A binder to the ribosomal silencing factor RsfS faces a mixed surface. At the site considered here, strands, loops and short helices present aromatic and aliphatic side chains among acidic ones, so an antibody must cover greasy groups while leaving nearby charges with water or a polar partner.

The target sequence is: MAPSRGREIREDKGVSLEKSLLVARLMQDKKAQDVVVLDLRELASFTDYFVICTGRSDRQVQAIAEHLEMELRALTFRPTAVEGLGAARWVLMDLGDVVVHIFQKEVREFYDLEGLWSDAPRLDLPPEFQSAGVEEEEDIGTEST

The starting antibody Fv is: VH: EVQLVESGGGLIQPGGSLRLSCAASGLTVSDNNMHWVRQAPGKGLEWVSVLAKSGSASYADSVKGRFTISRNNSKNTLYLQMNSLRAEDTAIYYCARQKHIRLDSWGQGTLVTVSS VL: DIQMTQSPSSVSASVGDRVTITCRASQGFEFLLAWYQQKPGKAPQLLIYAGDSRASGVPPRFSGSGSGTDFTLTITSLQPEDFASYYCQQSNLDGSPTFGGGTKVEIK

A model of the two together, with the target as the first chain:
Amino acid sequence: MAPSRGREIREDKGVSLEKSLLVARLMQDKKAQDVVVLDLRELASFTDYFVICTGRSDRQVQAIAEHLEMELRALTFRPTAVEGLGAARWVLMDLGDVVVHIFQKEVREFYDLEGLWSDAPRLDLPPEFQSAGVEEEEDIGTEST
Amino acid sequence: EVQLVESGGGLIQPGGSLRLSCAASGLTVSDNNMHWVRQAPGKGLEWVSVLAKSGSASYADSVKGRFTISRNNSKNTLYLQMNSLRAEDTAIYYCARQKHIRLDSWGQGTLVTVSS
Amino acid sequence: DIQMTQSPSSVSASVGDRVTITCRASQGFEFLLAWYQQKPGKAPQLLIYAGDSRASGVPPRFSGSGSGTDFTLTITSLQPEDFASYYCQQSNLDGSPTFGGGTKVEIK
Repeated sequence: MAPSRGREIREDKGVSLEKSLLVARLMQDKKAQDVVVLDLRELASFTDYFVICTGRSDRQVQAIAEHLEMELRALTFRPTAVEGLGAARWVLMDLGDVVVHIFQKEVREFYDLEGLWSDAPRLDLPPEFQSAGVEEEEDIGTEST
Repeated sequence: EVQLVESGGGLIQPGGSLRLSCAASGLTVSDNNMHWVRQAPGKGLEWVSVLAKSGSASYADSVKGRFTISRNNSKNTLYLQMNSLRAEDTAIYYCARQKHIRLDSWGQGTLVTVSS
Repeated sequence: DIQMTQSPSSVSASVGDRVTITCRASQGFEFLLAWYQQKPGKAPQLLIYAGDSRASGVPPRFSGSGSGTDFTLTITSLQPEDFASYYCQQSNLDGSPTFGGGTKVEIK
């Protein structure tokens, strides 16, 4: 009998958390902006984590999504659904225990999923995601474009 | 205590124009995504248009090119300018506030009848 | 974009009955789904959002559920005040909402 979310001992002994952090890292590989991980385990029944980022254009949103899809399939974390890839204003990838959201900025502000789940804890990203040693203004991962 | 009050509906002949107003209190129109949704007599709800807080507008295909959504921030009022009206535009028109992904506040509606 | 098929279009039921209303979406994510109640002559009111969350003041006899692209509103013990039309709504990823065709719930 499978446990239900939000009441019973959740099966997330780090597996879904590590998947979320992997997704956040893969987003950073493509220079996604404003990466956020929301912990929904106490608030929603349909998933454990949201991983949210912003791409600055439809092309970057597509590039982030394609990178995630490729890398996650290689690690056997195959999405059960990927929606929105054509227009790339909001791409949604459903991994079951993790739902990935890749937005253009206006669409992220329009829906404000972070406000809807404002009570959700935000995960602190690992130190390599912080600007302390590598800042976005220093162009250390800079490729033109 | 959000209140949305629509006005400006009435009887108009095909090809005519009307401007609907939605006066808001308990929220600031320019801080919210605001929608028009219509309902033909005896029929279901049909989305018409949204004005995002950013100022971007979107329209249902059935009204694109004929209807214009706008707001006046000093009057805290949303508008729907309806041109080239057709019989199928006959409906009660509601204004609604979007909170995140849901329409959580609705006005009482204003009736538009397009008839010869 | 998303097409919503809502069924049944109407149902007659007695007080105390269980009523089930279904929406099927061409694409669907449970957290994007909302249900609205509209009493005769009144504006719609939010009933359920994010698939299964009840809006403030909505009694527990109303519940939402879903799997894949199939979503259900259930009223477990129909009351006289539940005479209304019910609409599902899902947000398209481009910002526009899509409504189901509606279900009229009649007592008798």

Numbering is sequential along each chain, and antibody residues are marked VH or VL. All structures and binding effects here are model predictions, and experiments could show something different. Each variant is compared with the parent, the best design so far.

The first variant combines VH V50F and VL G95L. In the parent, the valine lies against target F110 and the glycine's backbone hydrogen-bonds to target Y111. The pair is inferior by the score. No reliable pose emerges; two larger side chains may crowd this helix, but their effects cannot be separated.

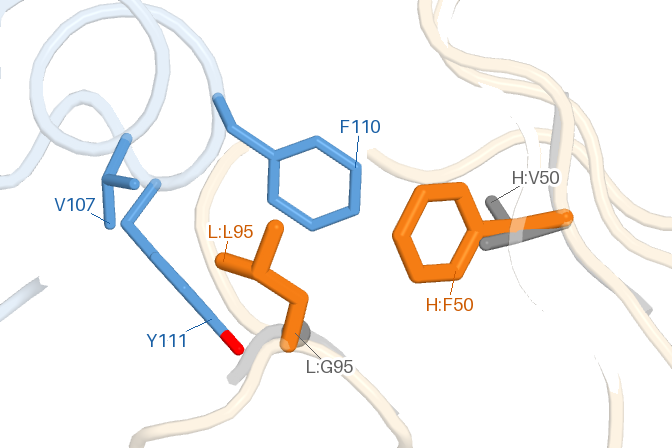
VL G95L and VH V50F near target V107, F110 and Y111, with old side chains gray, new ones orange and target residues blue. Throughout, dashed lines are the polar contacts of just the one model drawn; the discussion ignores those that don't recur across predictions.

VH K53L, VH H100R and VL L32M come next. The lysine grazes target E109, and the leucine rests on target W90. The histidine covers target D112, G115 and L116 and hydrogen-bonds to the D112 backbone. By the score, this variant is far inferior. Its placement is uncertain, so the responsible mutation is unknown, though arginine may be a poor substitute for a compact ring.

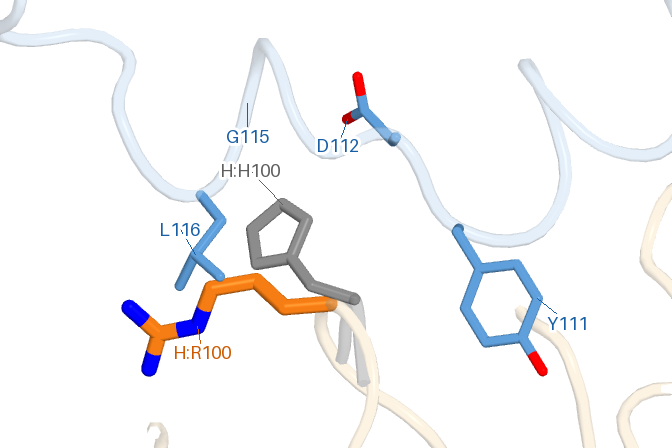
VH H100R, laid onto the parent's pose, with target Y111, D112, G115 and L116.

Another variant carries VL L32F, D52T and D94G. These replace, respectively, the leucine on target W90, a hydrogen-bond partner of target S45, and an aspartate that only brushes target R89 and Y111. The result is inferior by the score, again without a dependable pose. A rigid phenyl ring might fit poorly against W90, but no contacts are available to show it.

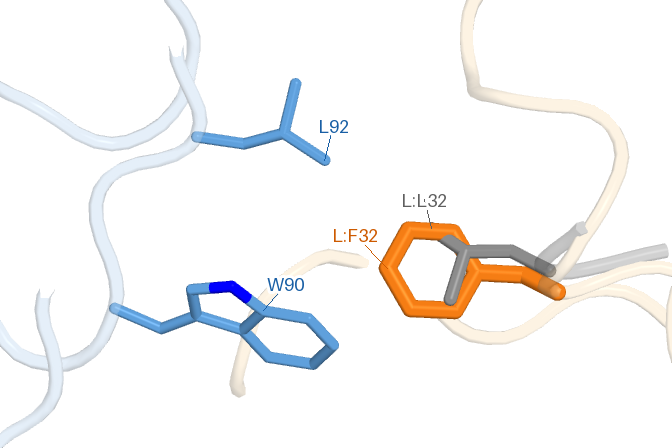
VL L32F beside target W90 and L92.

VL E30N, D52E and G95M are then made together. E30 hardly reaches target F46, while D52 bonds to target S45 and G95 to target Y111. The score rates this variant far superior, and it becomes the parent. VL N30 now packs against F46, VL E52 hydrogen-bonds to S45 at its backbone as well, and VL M95 lies across target E106 and F110. A flexible methionine plausibly covers helix surface that glycine left bare, although the three mutations share the credit.

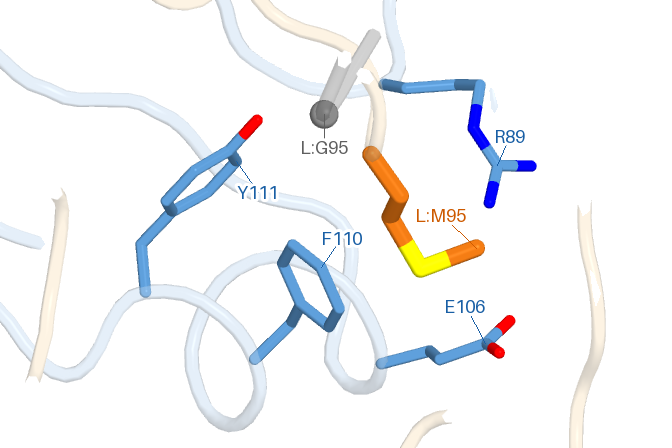
VL G95M with target R89, E106, F110 and Y111.

On this parent, VH H100G removes the ring that contacts target D112, G115 and L116, and VL Y49R replaces a tyrosine on L116. The combination proves far inferior by the score and cannot be placed with confidence. Both mutations strip a ring from the same target leucine, which suggests that it needs covering.

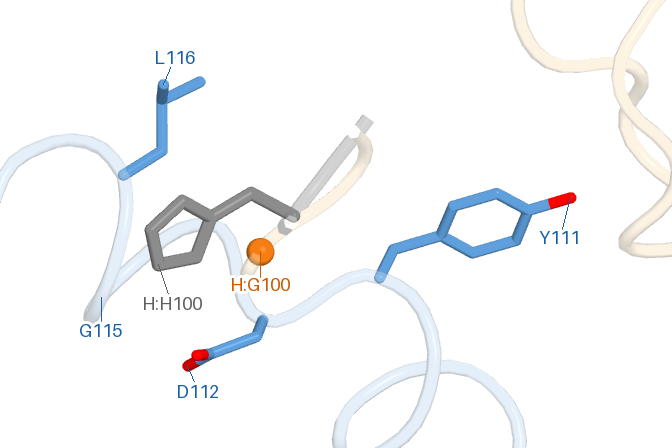
VH H100G with target Y111, D112, G115 and L116.

VL M95F alone replaces the methionine lying on target E106 and F110. It scores as inferior. The phenylalanine touches target R89, V107, F110 and Y111, with a backbone hydrogen bond to Y111, and VL G28 gains one to target E83. However, VL F29 leaves target F46 and V99, and VL S91 leaves Y111. The rigid ring seems to win its contacts by shifting the neighboring loops.

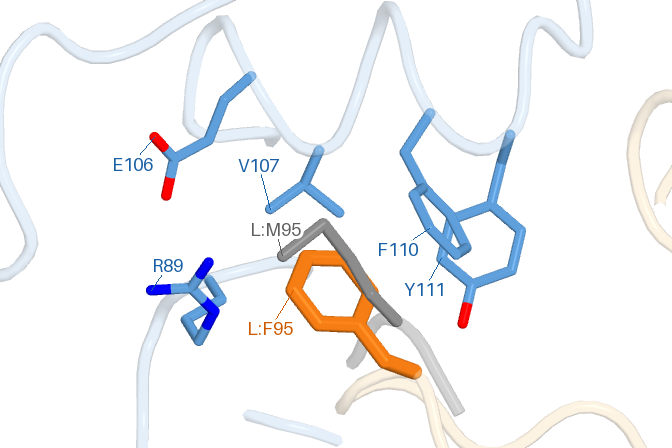
VL M95F among target R89, E106, V107, F110 and Y111.

The following variant joins VH K99L, VL E52S and VL M95L. The lysine has no steady partner, the glutamate bonds to target S45, and the methionine spans target E106 and F110. This set is inferior by the score. VH L99 makes no lasting contact, VL S52 barely reaches S45, and VL N30 loses target F46. VL L95 keeps F110 and bonds through its backbone to target Y111, but no longer covers E106. Branched leucine may lack methionine's reach, though it is not tested alone.

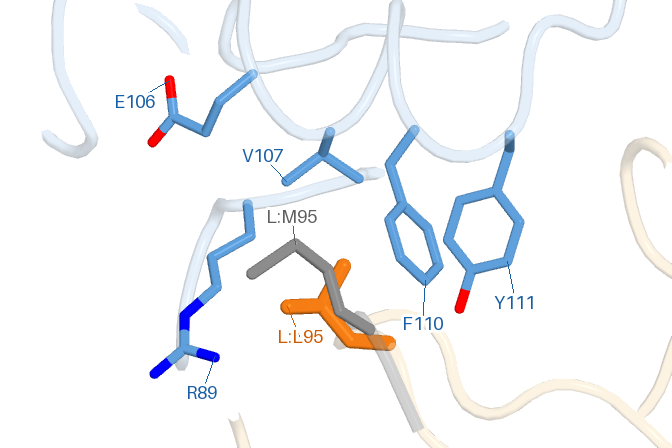
VL M95L with target R89, E106, V107, F110 and Y111.

VH I101R changes an isoleucine that packs against target Y111 and L116. By the score it is far inferior, and no trustworthy pose remains. Since this is the only mutation, the likely cause is the cost of putting a long, charged side chain into a hydrophobic patch.

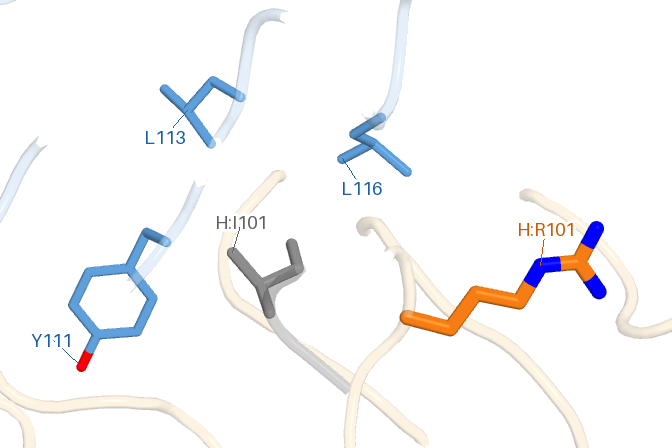
VH I101R, laid onto the parent's pose, with target Y111, L113 and L116.

VH S54R, VH S56T and VL S91G replace three serines. The first skims target E106, the second hydrogen-bonds to it, and the third rests on target Y111. The score ranks the variant inferior. VH R54 forms a salt bridge with target E109 but also approaches the like charge of target K105. VH T56 keeps the hydrogen bond and packs on E106, and VL M95 gains target V107. Meanwhile VL G91 nearly lets go of Y111, and VL F29 loses target F46. Repulsion and lost packing may outweigh the salt bridge.

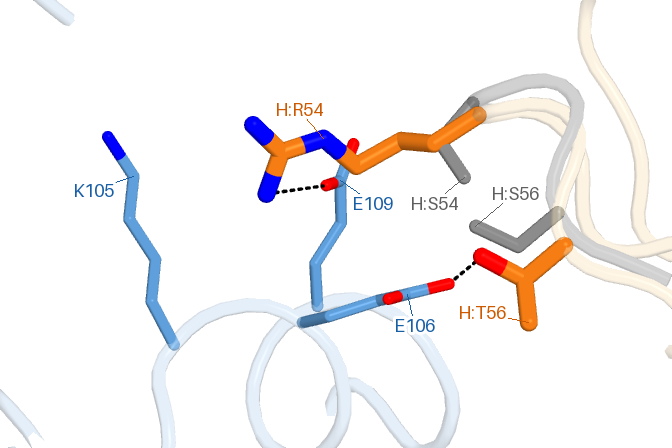
VH S54R and S56T near target K105, E106 and E109.

VL E52P exchanges the glutamate that hydrogen-bonds to target S45 for proline. This variant is superior by the score and takes over as parent. The proline has no steady target contact. Elsewhere, VH H100 gains a hydrogen bond to the backbone of target Y111, and VL Q27 and F29 pick up target E83 and A81, respectively. VL F29 and N30 both leave target F46, and F29 also leaves target V99. The contacts do not clearly explain the gain; proline may stiffen its loop or let the Fv settle differently.

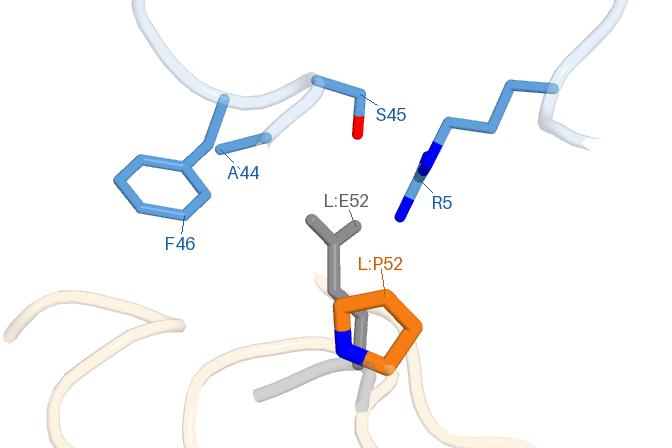
VL E52P near target R5, A44, S45 and F46.

VH S30G, VH K53A and VL P52S alter residues with little direct contact: only the lysine touches the target, and only lightly, at E109. The outcome is far inferior by the score, with no reliable pose. Glycine's freedom and the loss of proline could loosen the loops, but that remains conjecture.

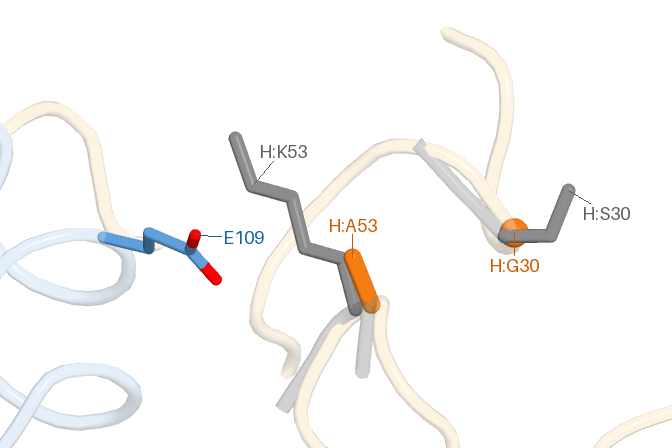
VH K53A and S30G, laid onto the parent's pose, with target E109.

VH K99R and I101L change a lysine without a stable partner and an isoleucine that, in this parent, rests only on target L116. The pair is superior by the score and is carried forward. VH R99 still has no steady contact, whereas VH L101 reaches target Y111, L113 and L116. VL F29 and N30 regain target V99 and F46, respectively, and VL N92 replaces VL S91 in hydrogen-bonding to Y111. Leucine's branch, farther from the backbone, probably suits the patch, although an indirect contribution from arginine cannot be excluded.

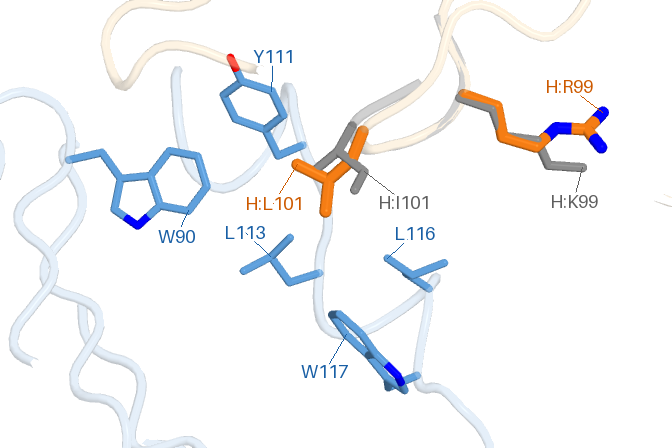
VH I101L and K99R with target W90, Y111, L113, L116 and W117.

VH L101F enlarges the residue on target Y111, L113 and L116, and VL N92W accompanies it, at a position whose backbone bonds to Y111. The score puts this variant far below the parent. VH F101 adds target W90, and VL W92 adds target E83 and L92 while keeping the backbone bond. Yet VL F29 and F31 lose target V99, and VL N30 loses target F46. The added bulk appears to lift the first VL loop from its seat.

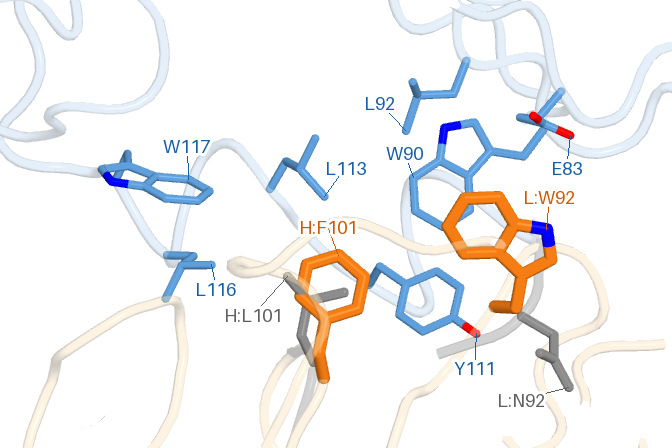
VH L101F and VL N92W with target E83, W90, L92, Y111, L113, L116 and W117.

A further variant combines VH H35F, VL L32T and VL L93I. The histidine grazes target F110, both leucines contact target W90, and VL L93 also covers target E83 and L92. It is far inferior by the score, and its pose is unresolved. Two beta-branched replacements may fail to reach W90, though the new phenylalanine could also be responsible.

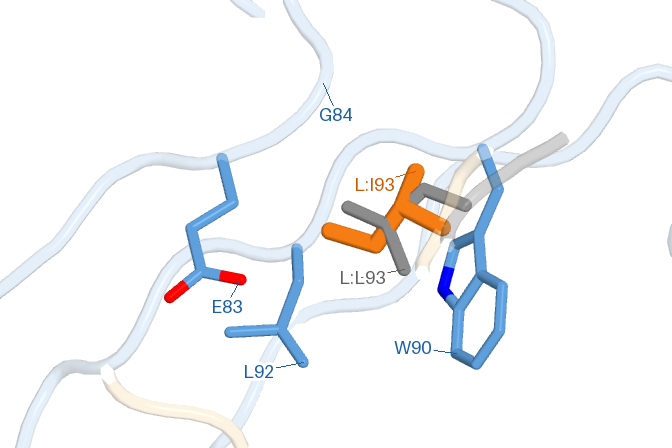
VL L93I with target E83, G84, W90 and L92.

VH L101W, on its own, replaces the leucine on target Y111, L113 and L116. By the score, the variant is far inferior. Tryptophan keeps all three partners, but VL F29 and F31 lose target V99, and F31 loses target L92. The resemblance to the phenylalanine variant suggests that a large ring here props the interface open.

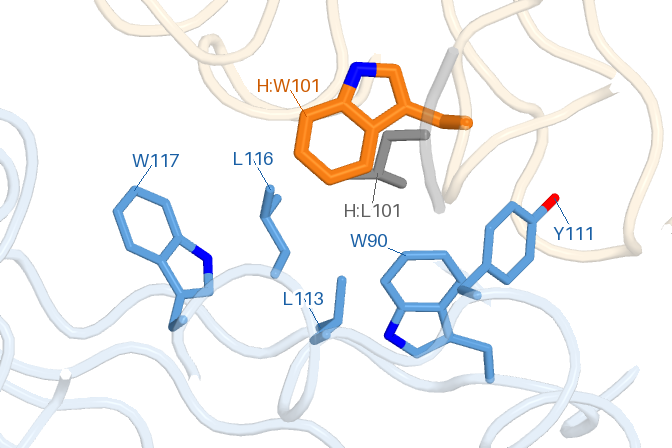
VH L101W with target W90, Y111, L113, L116 and W117.

The best design overall therefore carries VH K99R and I101L with VL E30N, D52P and G95M. It is far superior to the start by the score, and its interface is predicted with confidence.

Its sequence is: VH: EVQLVESGGGLIQPGGSLRLSCAASGLTVSDNNMHWVRQAPGKGLEWVSVLAKSGSASYADSVKGRFTISRNNSKNTLYLQMNSLRAEDTAIYYCARQRHLRLDSWGQGTLVTVSS VL: DIQMTQSPSSVSASVGDRVTITCRASQGFNFLLAWYQQKPGKAPQLLIYAGPSRASGVPPRFSGSGSGTDFTLTITSLQPEDFASYYCQQSNLDMSPTFGGGTKVEIK

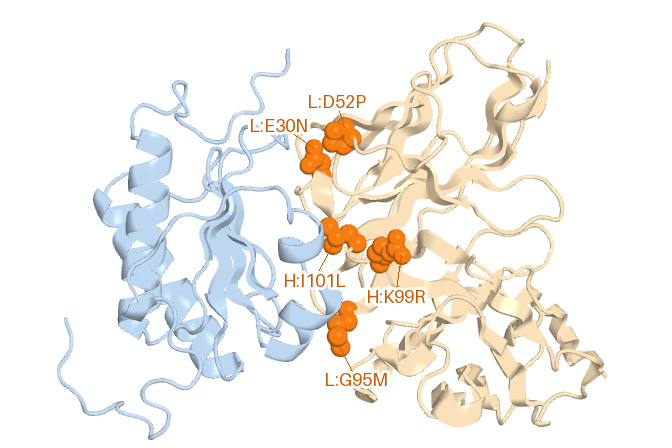
The whole final complex, with the target pale blue, the antibody pale orange and side chains that differ from the start as orange spheres.

For this target, the predictions favor hydrophobic cover of carefully matched size. VH 101 wants a medium aliphatic side chain, preferably leucine, against target Y111, L113 and L116. VL 95 does best with flexible methionine along target E106, V107 and F110, and VL 52 with proline, even at the expense of hydrogen bonds.

The favored design also keeps VH H100 over target D112, G115 and L116, with hydrogen bonds to the target backbone. VH N33, V50, A52 and Q98 surround target F110, and VH S54 and S56 offer hydroxyls to target E106. Leucines at VL 32 and 93 cover target W90, while phenylalanines at VL 29 and 31 lie on target L92 and V99. These positions are supported by their modelled contacts rather than by isolated mutations.

The predictions disfavor arginine or large rings at VH 101, phenylalanine at VL 95, and added bulk that gains local contacts while unseating the first VL loop.